Mutating an antibody against an acylphosphatase

The target is an acylphosphatase from Hyphomicrobiales: MIANVIRHVVFRGRVQGVGFRDFVLEEAAQQGLEGWVRNRADRVSVEAVFSGPGDVVATVIEVCRMGPPAARVDALDQRDGTTQELALGQPGSFVRVPTL

The starting antibody Fv, with each chain numbered sequentially, is: VH: DVQLQESGPSLVKPSQTLSLTCSVTGDSIKKYAWSWIRKFPGNRLEYMGYVNNSGSTAYNPSLKSRISITRDTSKNQYYLDLNSVTTEDTATYYCANKGGSYWGQGTLVTVSA VL: DIVLTQSPATLSVTPGNSVSLSCRASQSVGIALHWYQQKSHESPRLLIKYAKMRASGIPSRFSGSGSGTDFTLSINSVETEDFGMYFCQQQYGEHLTFGGGTKLEIK

Predicted starting complex, target first:
């Protein structure tokens, strides 16, 4: 049995304006993960929170590190997320949330 | 669970537009990306394109001038239009989610005068 | 376009033996490589996603490996129900593509 986790991830690089949020949303939703994705106001970061089985979350994060061809992920910061962070989205789904 | 069903004509004349519908049940089509794929005689698969959950599309470059993929979220359906068909467009057409977990049964479309 | 070259084109095997099918990409696709089975008169069936993850309901005799440009699908102890076509598909490029397929047939 694989326990559910919450992971907070910041993707840095050429990740805005290149379809990256759509890529993240599609990959997470197709794997049944809960959480959210948003652009950061710095124009060089995308922030996401992923919740689900630990192995699936890790795989989706690895896929998102590759990103779509137009994107370039130069750095990735991750840590355990909190239930308060997860609550910015909607239970049972993976959604976009407003830029911060 | 999620189920997909293709519908549309089985015979289309050259130069006409091939129009197919994929009906999706079991979840909202707004949540996922949805694809059209076709299988030619001789067992070759071609990825035709997809519509993202945002509504934006991506198309096979070889079809780009002739293809349109659209959706109607109120009917939970998405569509294929392929213009100016020739006999070389004869194939079995499948709808599927982009992730490949769910497929329709496929519908054979023959292009013949 | 990212071209996927599958080899061999046809693989003849006696049930009970093991086989490996190759897929080579014209440029790196990372782990965004999936494997499908298609039997006669059926829709494609997802076997392996992201190079090595078995899809739901897929028997453990199927396994995948590789990353970047070279990928392998292995079938340990082939069963009679496994004969048919096998396709790799990349999900990295702006345009998704399939390989040409490998036909697995009884020897």

All structures and outcomes here are computed predictions, not measurements, and real binding may differ.

The first mutant pairs heavy-chain Ser56Glu with light-chain Tyr92Thr. Ser56 has no steady contact with the target, while Tyr92 rests against target Met66 and Pro69. With both introduced, predicted affinity holds steady, and the starting design remains the parent, the best design so far. Glu56 sits near the like charge of target Asp22, Thr92 loses the tyrosine's contacts, and heavy-chain Asn52 leaves target Glu26. The contacts do not explain why this is tolerated.

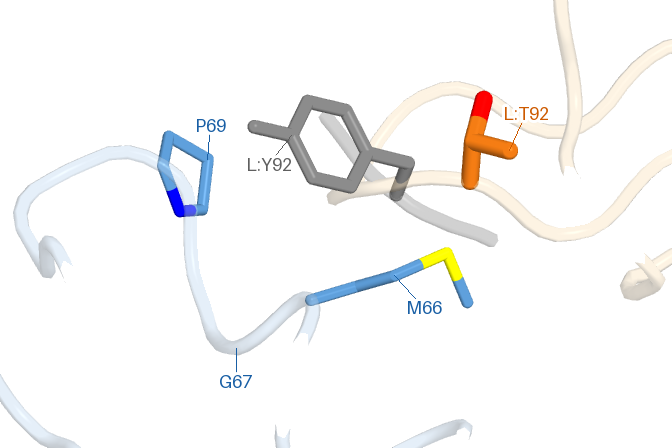
Light-chain Tyr92Thr near target Met66 and Pro69, with the old side chain gray, the new one orange and target residues blue. In every panel, a dashed line is a polar contact in that particular model; a bond that most other predictions lack is treated as absent in the text.

Next comes light-chain Ala51Val/Gln91Asn. Ala51 makes no lasting contact, and Gln91 hydrogen-bonds to target Glu27. The mutant is predicted to bind on par with the parent, which stays. Val51 also sits clear of the target, and the shorter Asn91 only grazes Glu27, suggesting that this hydrogen bond is dispensable.

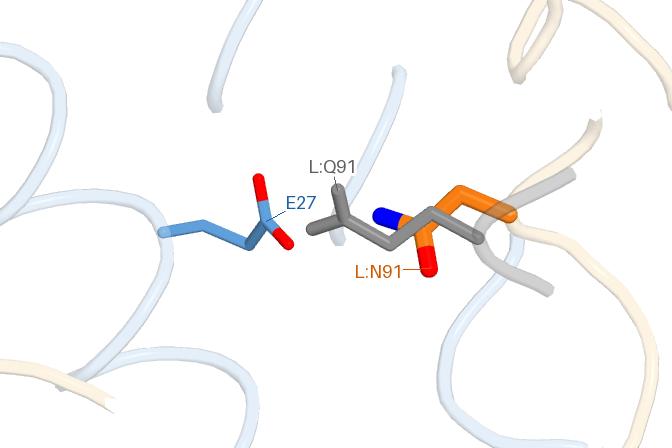
Light-chain Gln91Asn beside target Glu27.

Heavy-chain Ala33Arg and light-chain Gly30Asn enlarge two small residues. Ala33 brushes target Glu26 and Gln30, and Gly30 brushes target Met66. The predicted verdict is a loss. The antibody can no longer be placed reliably on the target. Crowding by the long arginine is plausible, but either mutation could be responsible.

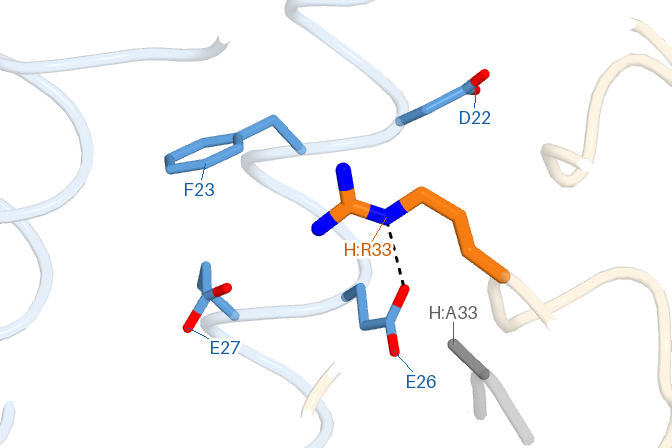
Heavy-chain Ala33Arg with target Asp22, Phe23, Glu26 and Glu27.

Heavy-chain Tyr32Trp comes with light-chain Glu94Ile. Tyr32 lies against target Ala29 and Gln30, while Glu94 has no regular partner. The predicted effect on binding is neutral, and neither is kept. Trp32 touches Gln30 alone, Ile94 stays out of contact, and heavy-chain Asn52 again leaves target Glu26. A different aromatic ring seems acceptable at position 32.

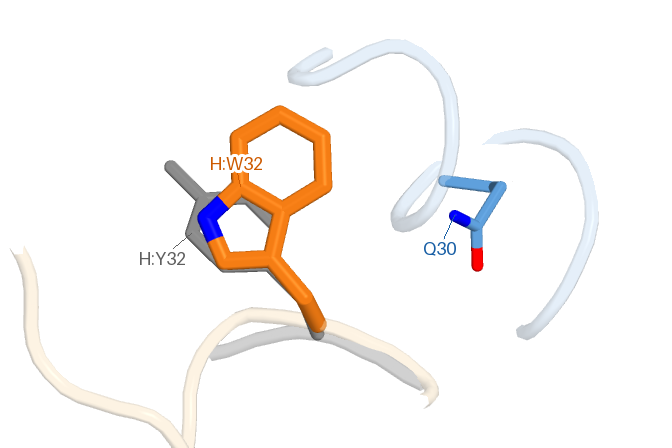
Heavy-chain Tyr32Trp by target Gln30, with the parent laid onto the new pose.

Light-chain Val29Leu/Met53Phe swaps two hydrophobic residues. Val29 just reaches target Met66, and Met53 leans on target Thr59. According to the model, the pair probably impairs binding severely. No dependable binding pose emerges. A rigid ring may not fit where flexible methionine does, or leucine may distort its loop.

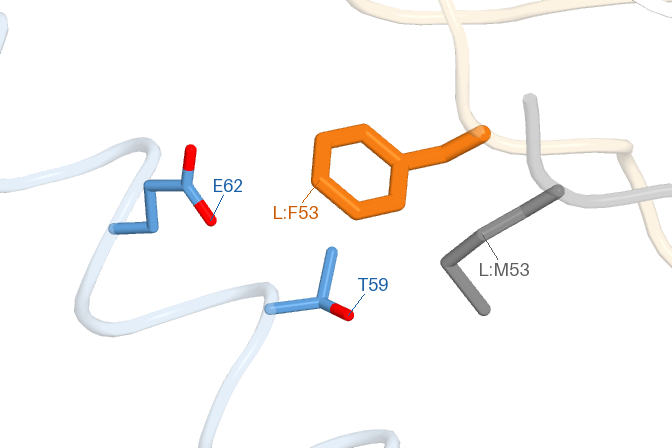
Light-chain Met53Phe near target Thr59 and Glu62.

Heavy-chain Tyr32Asp and light-chain Gly30Arg each add a charge, one replacing the ring on target Ala29 and Gln30, the other the glycine skimming target Met66. With these introduced, predicted affinity falls sharply. The pose is uncertain, so the cause is too. Aspartate gives up aromatic packing, while arginine needs far more room than glycine.

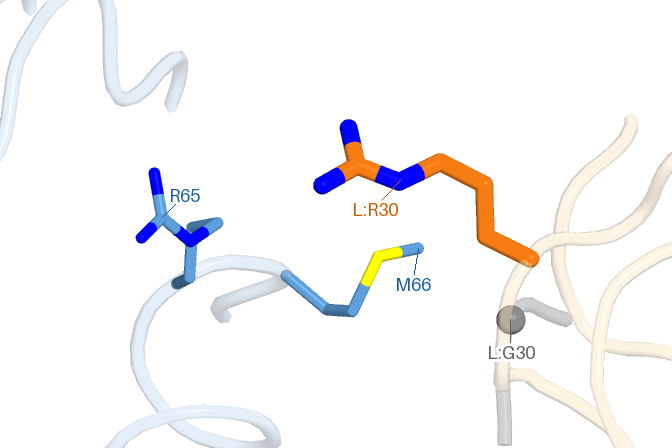
Light-chain Gly30Arg near target Arg65 and Met66.

Heavy-chain Ser56Arg changes only the CDR-H2 serine that has no steady target contact. This mutant is predicted to bind more tightly and becomes the parent. Arg56 forms a salt bridge with target Asp22. Its length and positive charge apparently suit an acidic spot that serine does not engage and where glutamate meets a like charge.

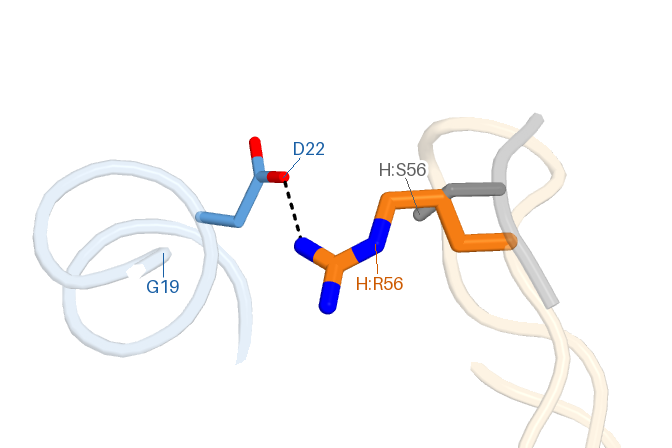
Heavy-chain Ser56Arg with target Gly19 and Asp22.

Light-chain Tyr50Thr shortens a CDR-L2 residue that hydrogen-bonds to target Glu27 and nestles against Gln31, Thr59 and Val63. The computed verdict is a large loss. The complex has no convincing arrangement. Threonine keeps a hydroxyl but is presumably too short to span these helical residues as the tyrosine ring does.

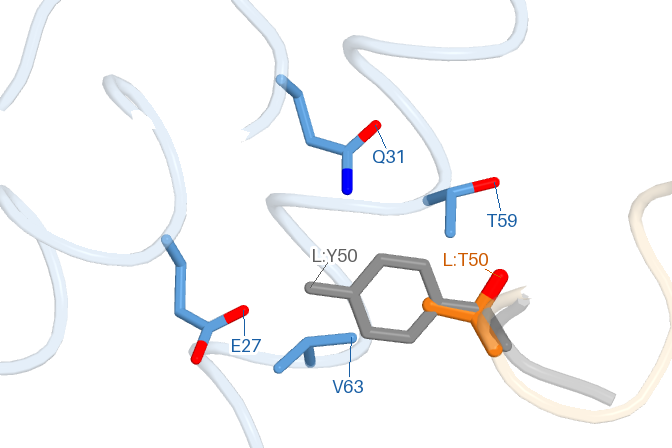
Light-chain Tyr50Thr among target Glu27, Gln31, Thr59 and Val63.

Heavy-chain Lys31Pro/Asn53Glu alters two peripheral residues. Lys31 grazes target Ala29, and Asn53 grazes target Leu25 and Glu26. Judged against the parent, the predicted effect is a steep reduction in binding. There is no trustworthy pose to inspect. Glutamate may be repelled by the acidic helix, or proline may reshape CDR-H1, and both make the antibody more negative.

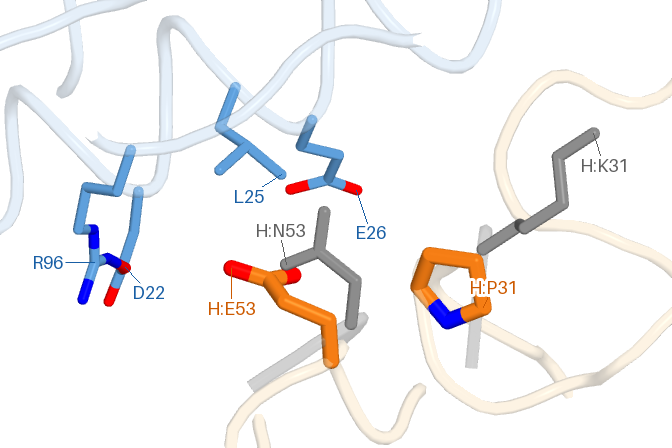
Heavy-chain Lys31Pro/Asn53Glu laid onto the parent's pose, with target Asp22, Leu25, Glu26 and Arg96.

In heavy-chain Ala33Pro/Gly99Ala, the old alanine sits against target Glu26 and the CDR-H3 glycine lightly touches target Gln30. The pair probably improves binding, by the model's estimate, and is carried forward. Pro33 covers target Glu26, Ala29 and Gln30, while Ala99 presses on Gln30. Heavy-chain Tyr50 also gains packing and a hydrogen bond with Glu26, and heavy-chain Asn53 meets target Leu25. Small nonpolar additions seem to improve the fit, though neither can be credited alone.

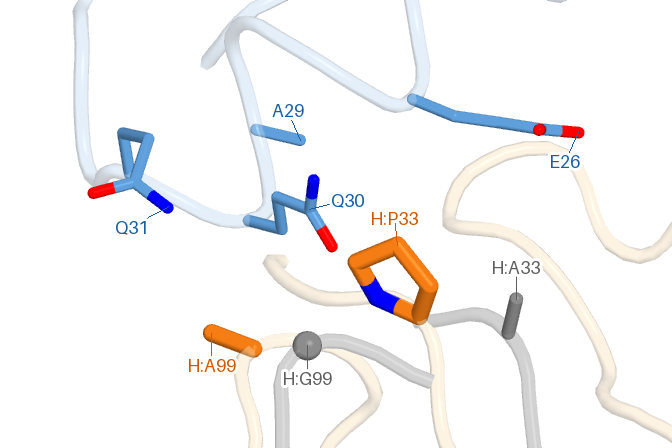
Heavy-chain Ala33Pro/Gly99Ala with target Glu26, Ala29, Gln30 and Gln31.

Heavy-chain Lys31Tyr is then combined with light-chain Tyr50Thr. Lys31 skims target Ala29, Gly92 and Ser93. Tyr50 now hydrogen-bonds to target Glu27, Gln30 and Gln31 while keeping its packing. With both mutations in place, predicted affinity drops steeply. No reliable pose remains, and losing Tyr50 could be explanation enough, given its effect alone.

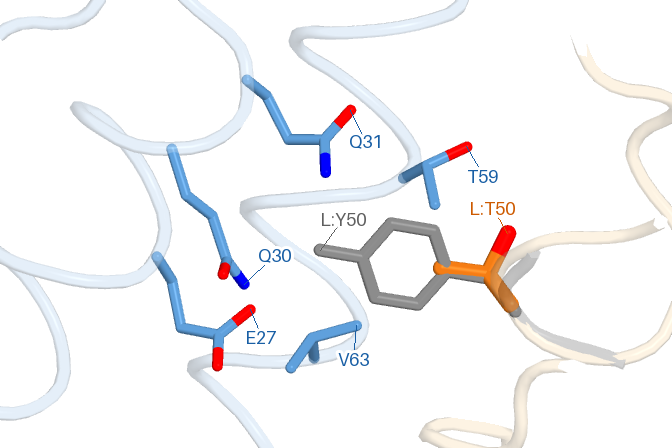
Light-chain Tyr50Thr laid onto the parent's pose, with target Glu27, Gln30, Gln31, Thr59 and Val63.

Light-chain Tyr92Phe removes the hydroxyl from the CDR-L3 ring lying on target Met66 and Pro69. The mutant is expected to bind about as well as the parent and is not adopted. Phe92 preserves both contacts, so the hydroxyl appears to add little.

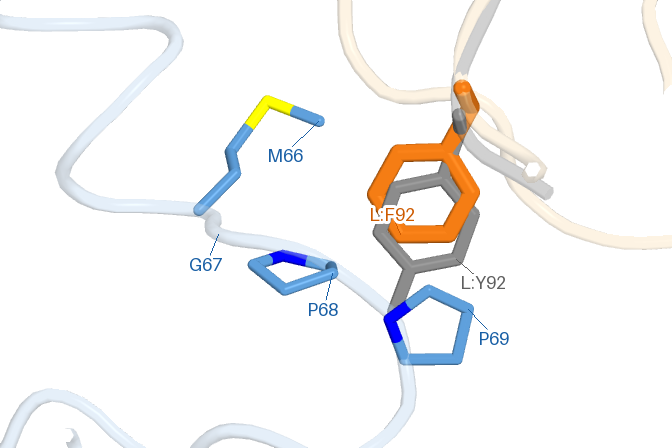
Light-chain Tyr92Phe beside target Met66 through Pro69.

Heavy-chain Lys31Leu accompanies light-chain Tyr50Thr in another mutant. Lys31 has only glancing contacts, while Tyr50 links the target's Glu27 to Gln31 stretch with Thr59 and Val63. The predicted verdict is a heavy loss. The pose is again unresolved. Neither leucine nor tyrosine at heavy-chain position 31 appears to compensate for the missing ring.

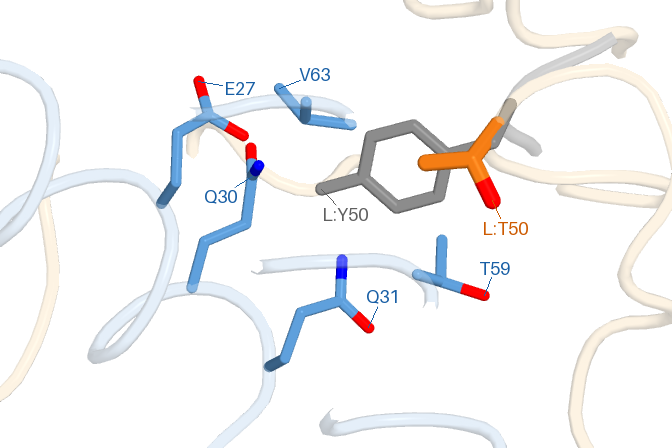
Light-chain Tyr50Thr with target Glu27, Gln30, Gln31, Thr59 and Val63.

Light-chain Tyr92His puts a different ring where tyrosine meets target Met66 and Pro69. The modelled effect on binding is a large reduction. His92 keeps Met66 but loses Pro69, and heavy-chain Asn53 loses a hydrogen bond to the backbone of target Phe94. A smaller, more polar ring may suit this nonpolar patch poorly, although threonine's earlier tolerance, in a different background, means that cannot be the whole story.

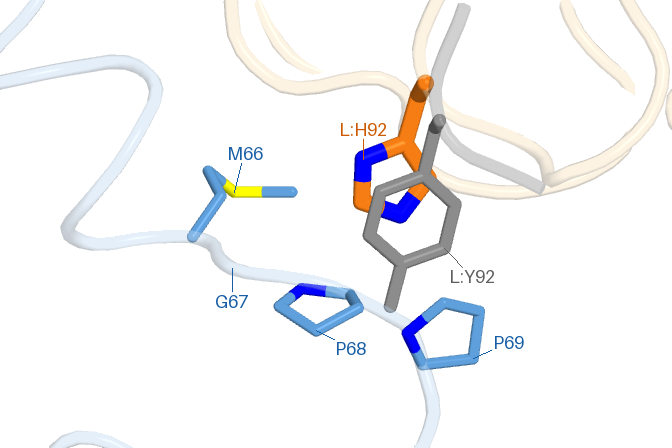
Light-chain Tyr92His beside target Met66 through Pro69.

Heavy-chain Asn52Ser is paired with light-chain Ala51Val. Asn52 touches and hydrogen-bonds to target Glu26, while Ala51 has no stable contact. The model suggests that the pair probably improves binding, and both enter the parent. Ser52 still touches Glu26, without the hydrogen bond, and Val51 remains out of contact. On the heavy chain, Arg56 replaces Lys98 as the salt-bridge partner of Glu26 and is no longer near the like charge of target Arg96, while Asn53 leaves target Leu25. The smaller serine may give Arg56 room, but a contribution from valine cannot be excluded.

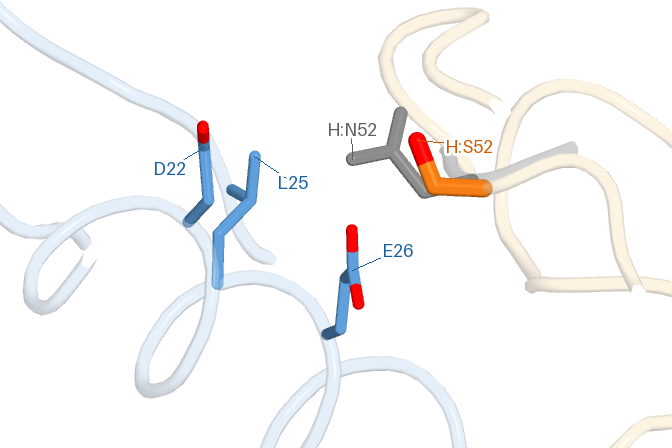
Heavy-chain Asn52Ser with target Asp22, Leu25 and Glu26.

Heavy-chain Ala99Tyr comes with light-chain Gly30Gln. Ala99 holds target Gln30 through packing and a backbone hydrogen bond, and Gly30 grazes target Met66. With these introduced, predicted affinity falls a long way. Tyr99 still touches Gln30, but the pose shifts. On the light chain, the new glutamine and Ala32 meet Met66, and Tyr50 gains a hydrogen bond to target Glu27. On the heavy chain, Pro33 loses target Ala29 and Gln30, and Tyr50 loses its bond to target Glu26. Added bulk at either site may lever the heavy chain out of place.

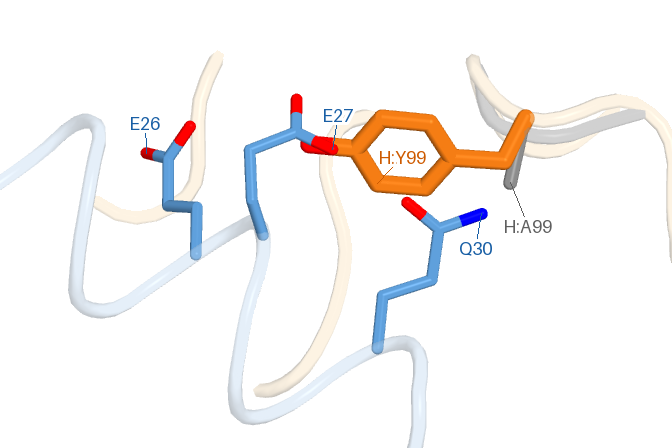
Heavy-chain Ala99Tyr with target Glu26, Glu27 and Gln30, the parent laid onto the new pose.

Light-chain Tyr92Asn trades the ring on target Met66 and Pro69 for a short amide. This mutant is predicted to bind more loosely than the parent. Asn92 makes no steady contact, heavy-chain Tyr50 stops packing against target Glu26, and heavy-chain Ala99 loses its backbone bond to target Gln30. The ring may help seat these later parents more than it does the starting design.

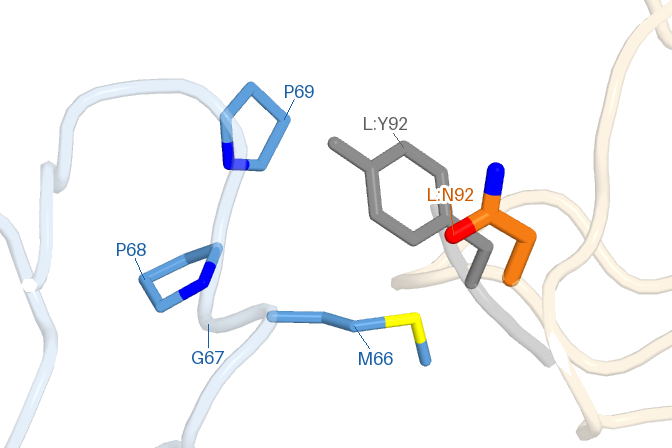
Light-chain Tyr92Asn beside target Met66 through Pro69.

Heavy-chain Ser52Asp replaces the serine resting against target Glu26. The computed verdict is a large loss. Asp52 puts a negative charge beside Glu26, heavy-chain Tyr50 loses its hydrogen bond there, and heavy-chain Pro33 and Asn53 leave target Ala29. Repulsion is the likely cause, since the similarly sized but neutral asparagine is accommodated.

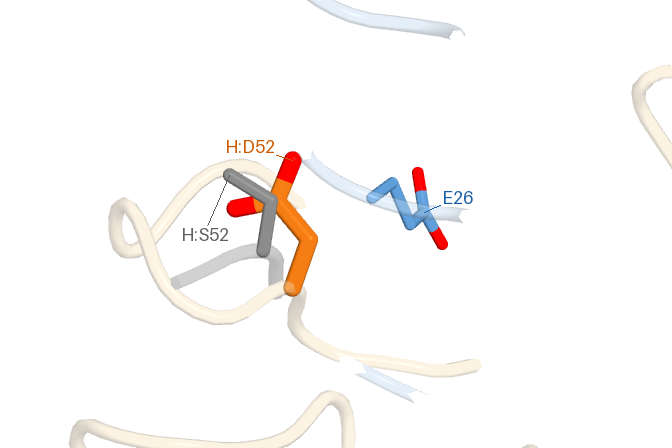
Heavy-chain Ser52Asp beside target Glu26.

The best design carries heavy-chain Ala33Pro/Asn52Ser/Ser56Arg/Gly99Ala and light-chain Ala51Val. It has a confidently modelled interface and is predicted to bind far better than the start: VH: DVQLQESGPSLVKPSQTLSLTCSVTGDSIKKYPWSWIRKFPGNRLEYMGYVSNSGRTAYNPSLKSRISITRDTSKNQYYLDLNSVTTEDTATYYCANKAGSYWGQGTLVTVSA VL: DIVLTQSPATLSVTPGNSVSLSCRASQSVGIALHWYQQKSHESPRLLIKYVKMRASGIPSRFSGSGSGTDFTLSINSVETEDFGMYFCQQQYGEHLTFGGGTKLEIK

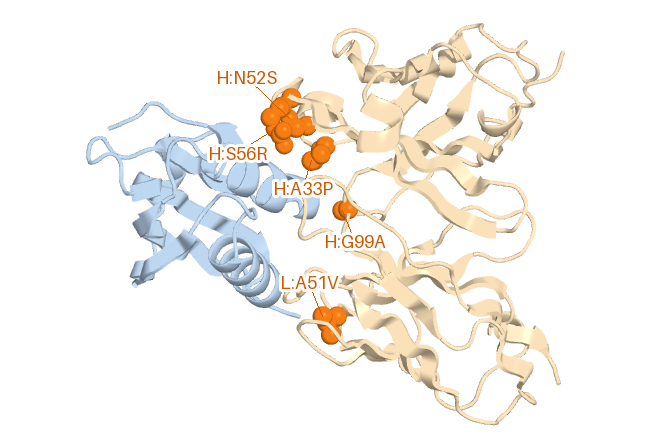
The final complex, with the target pale blue, the antibody pale orange and the mutated side chains as orange spheres.

Against the target's acidic Asp22 and Glu26, the predictions favor a long, positive side chain with neutral neighbors. Heavy-chain Arg56, the only mutation to give a gain alone, supplies the charge, supported by Ser52 and a hydrogen bond from heavy-chain Tyr50. Heavy-chain Lys98 pairs with target Glu27. Around target Ala29 and Gln30, compact nonpolar residues are favored, namely heavy-chain Pro33 and Ala99 together.

On the light chain, the predictions favor keeping Tyr50 across target Gln31, Thr59 and Val63, and tyrosine or phenylalanine at position 92 over target Met66 and Pro69. Light-chain Ile31 and Met53 add hydrophobic packing, while Lys49 and Gln91 hydrogen-bond to target Gln31 and Gln30, respectively.

The predictions argue against negative charge at heavy-chain position 52, shrinking light-chain Tyr50 and, in the later parents, histidine or asparagine at light-chain position 92. Large side chains at heavy-chain positions 33 and 99, and replacements for light-chain Gly30, also look risky, though that evidence comes only from paired mutations.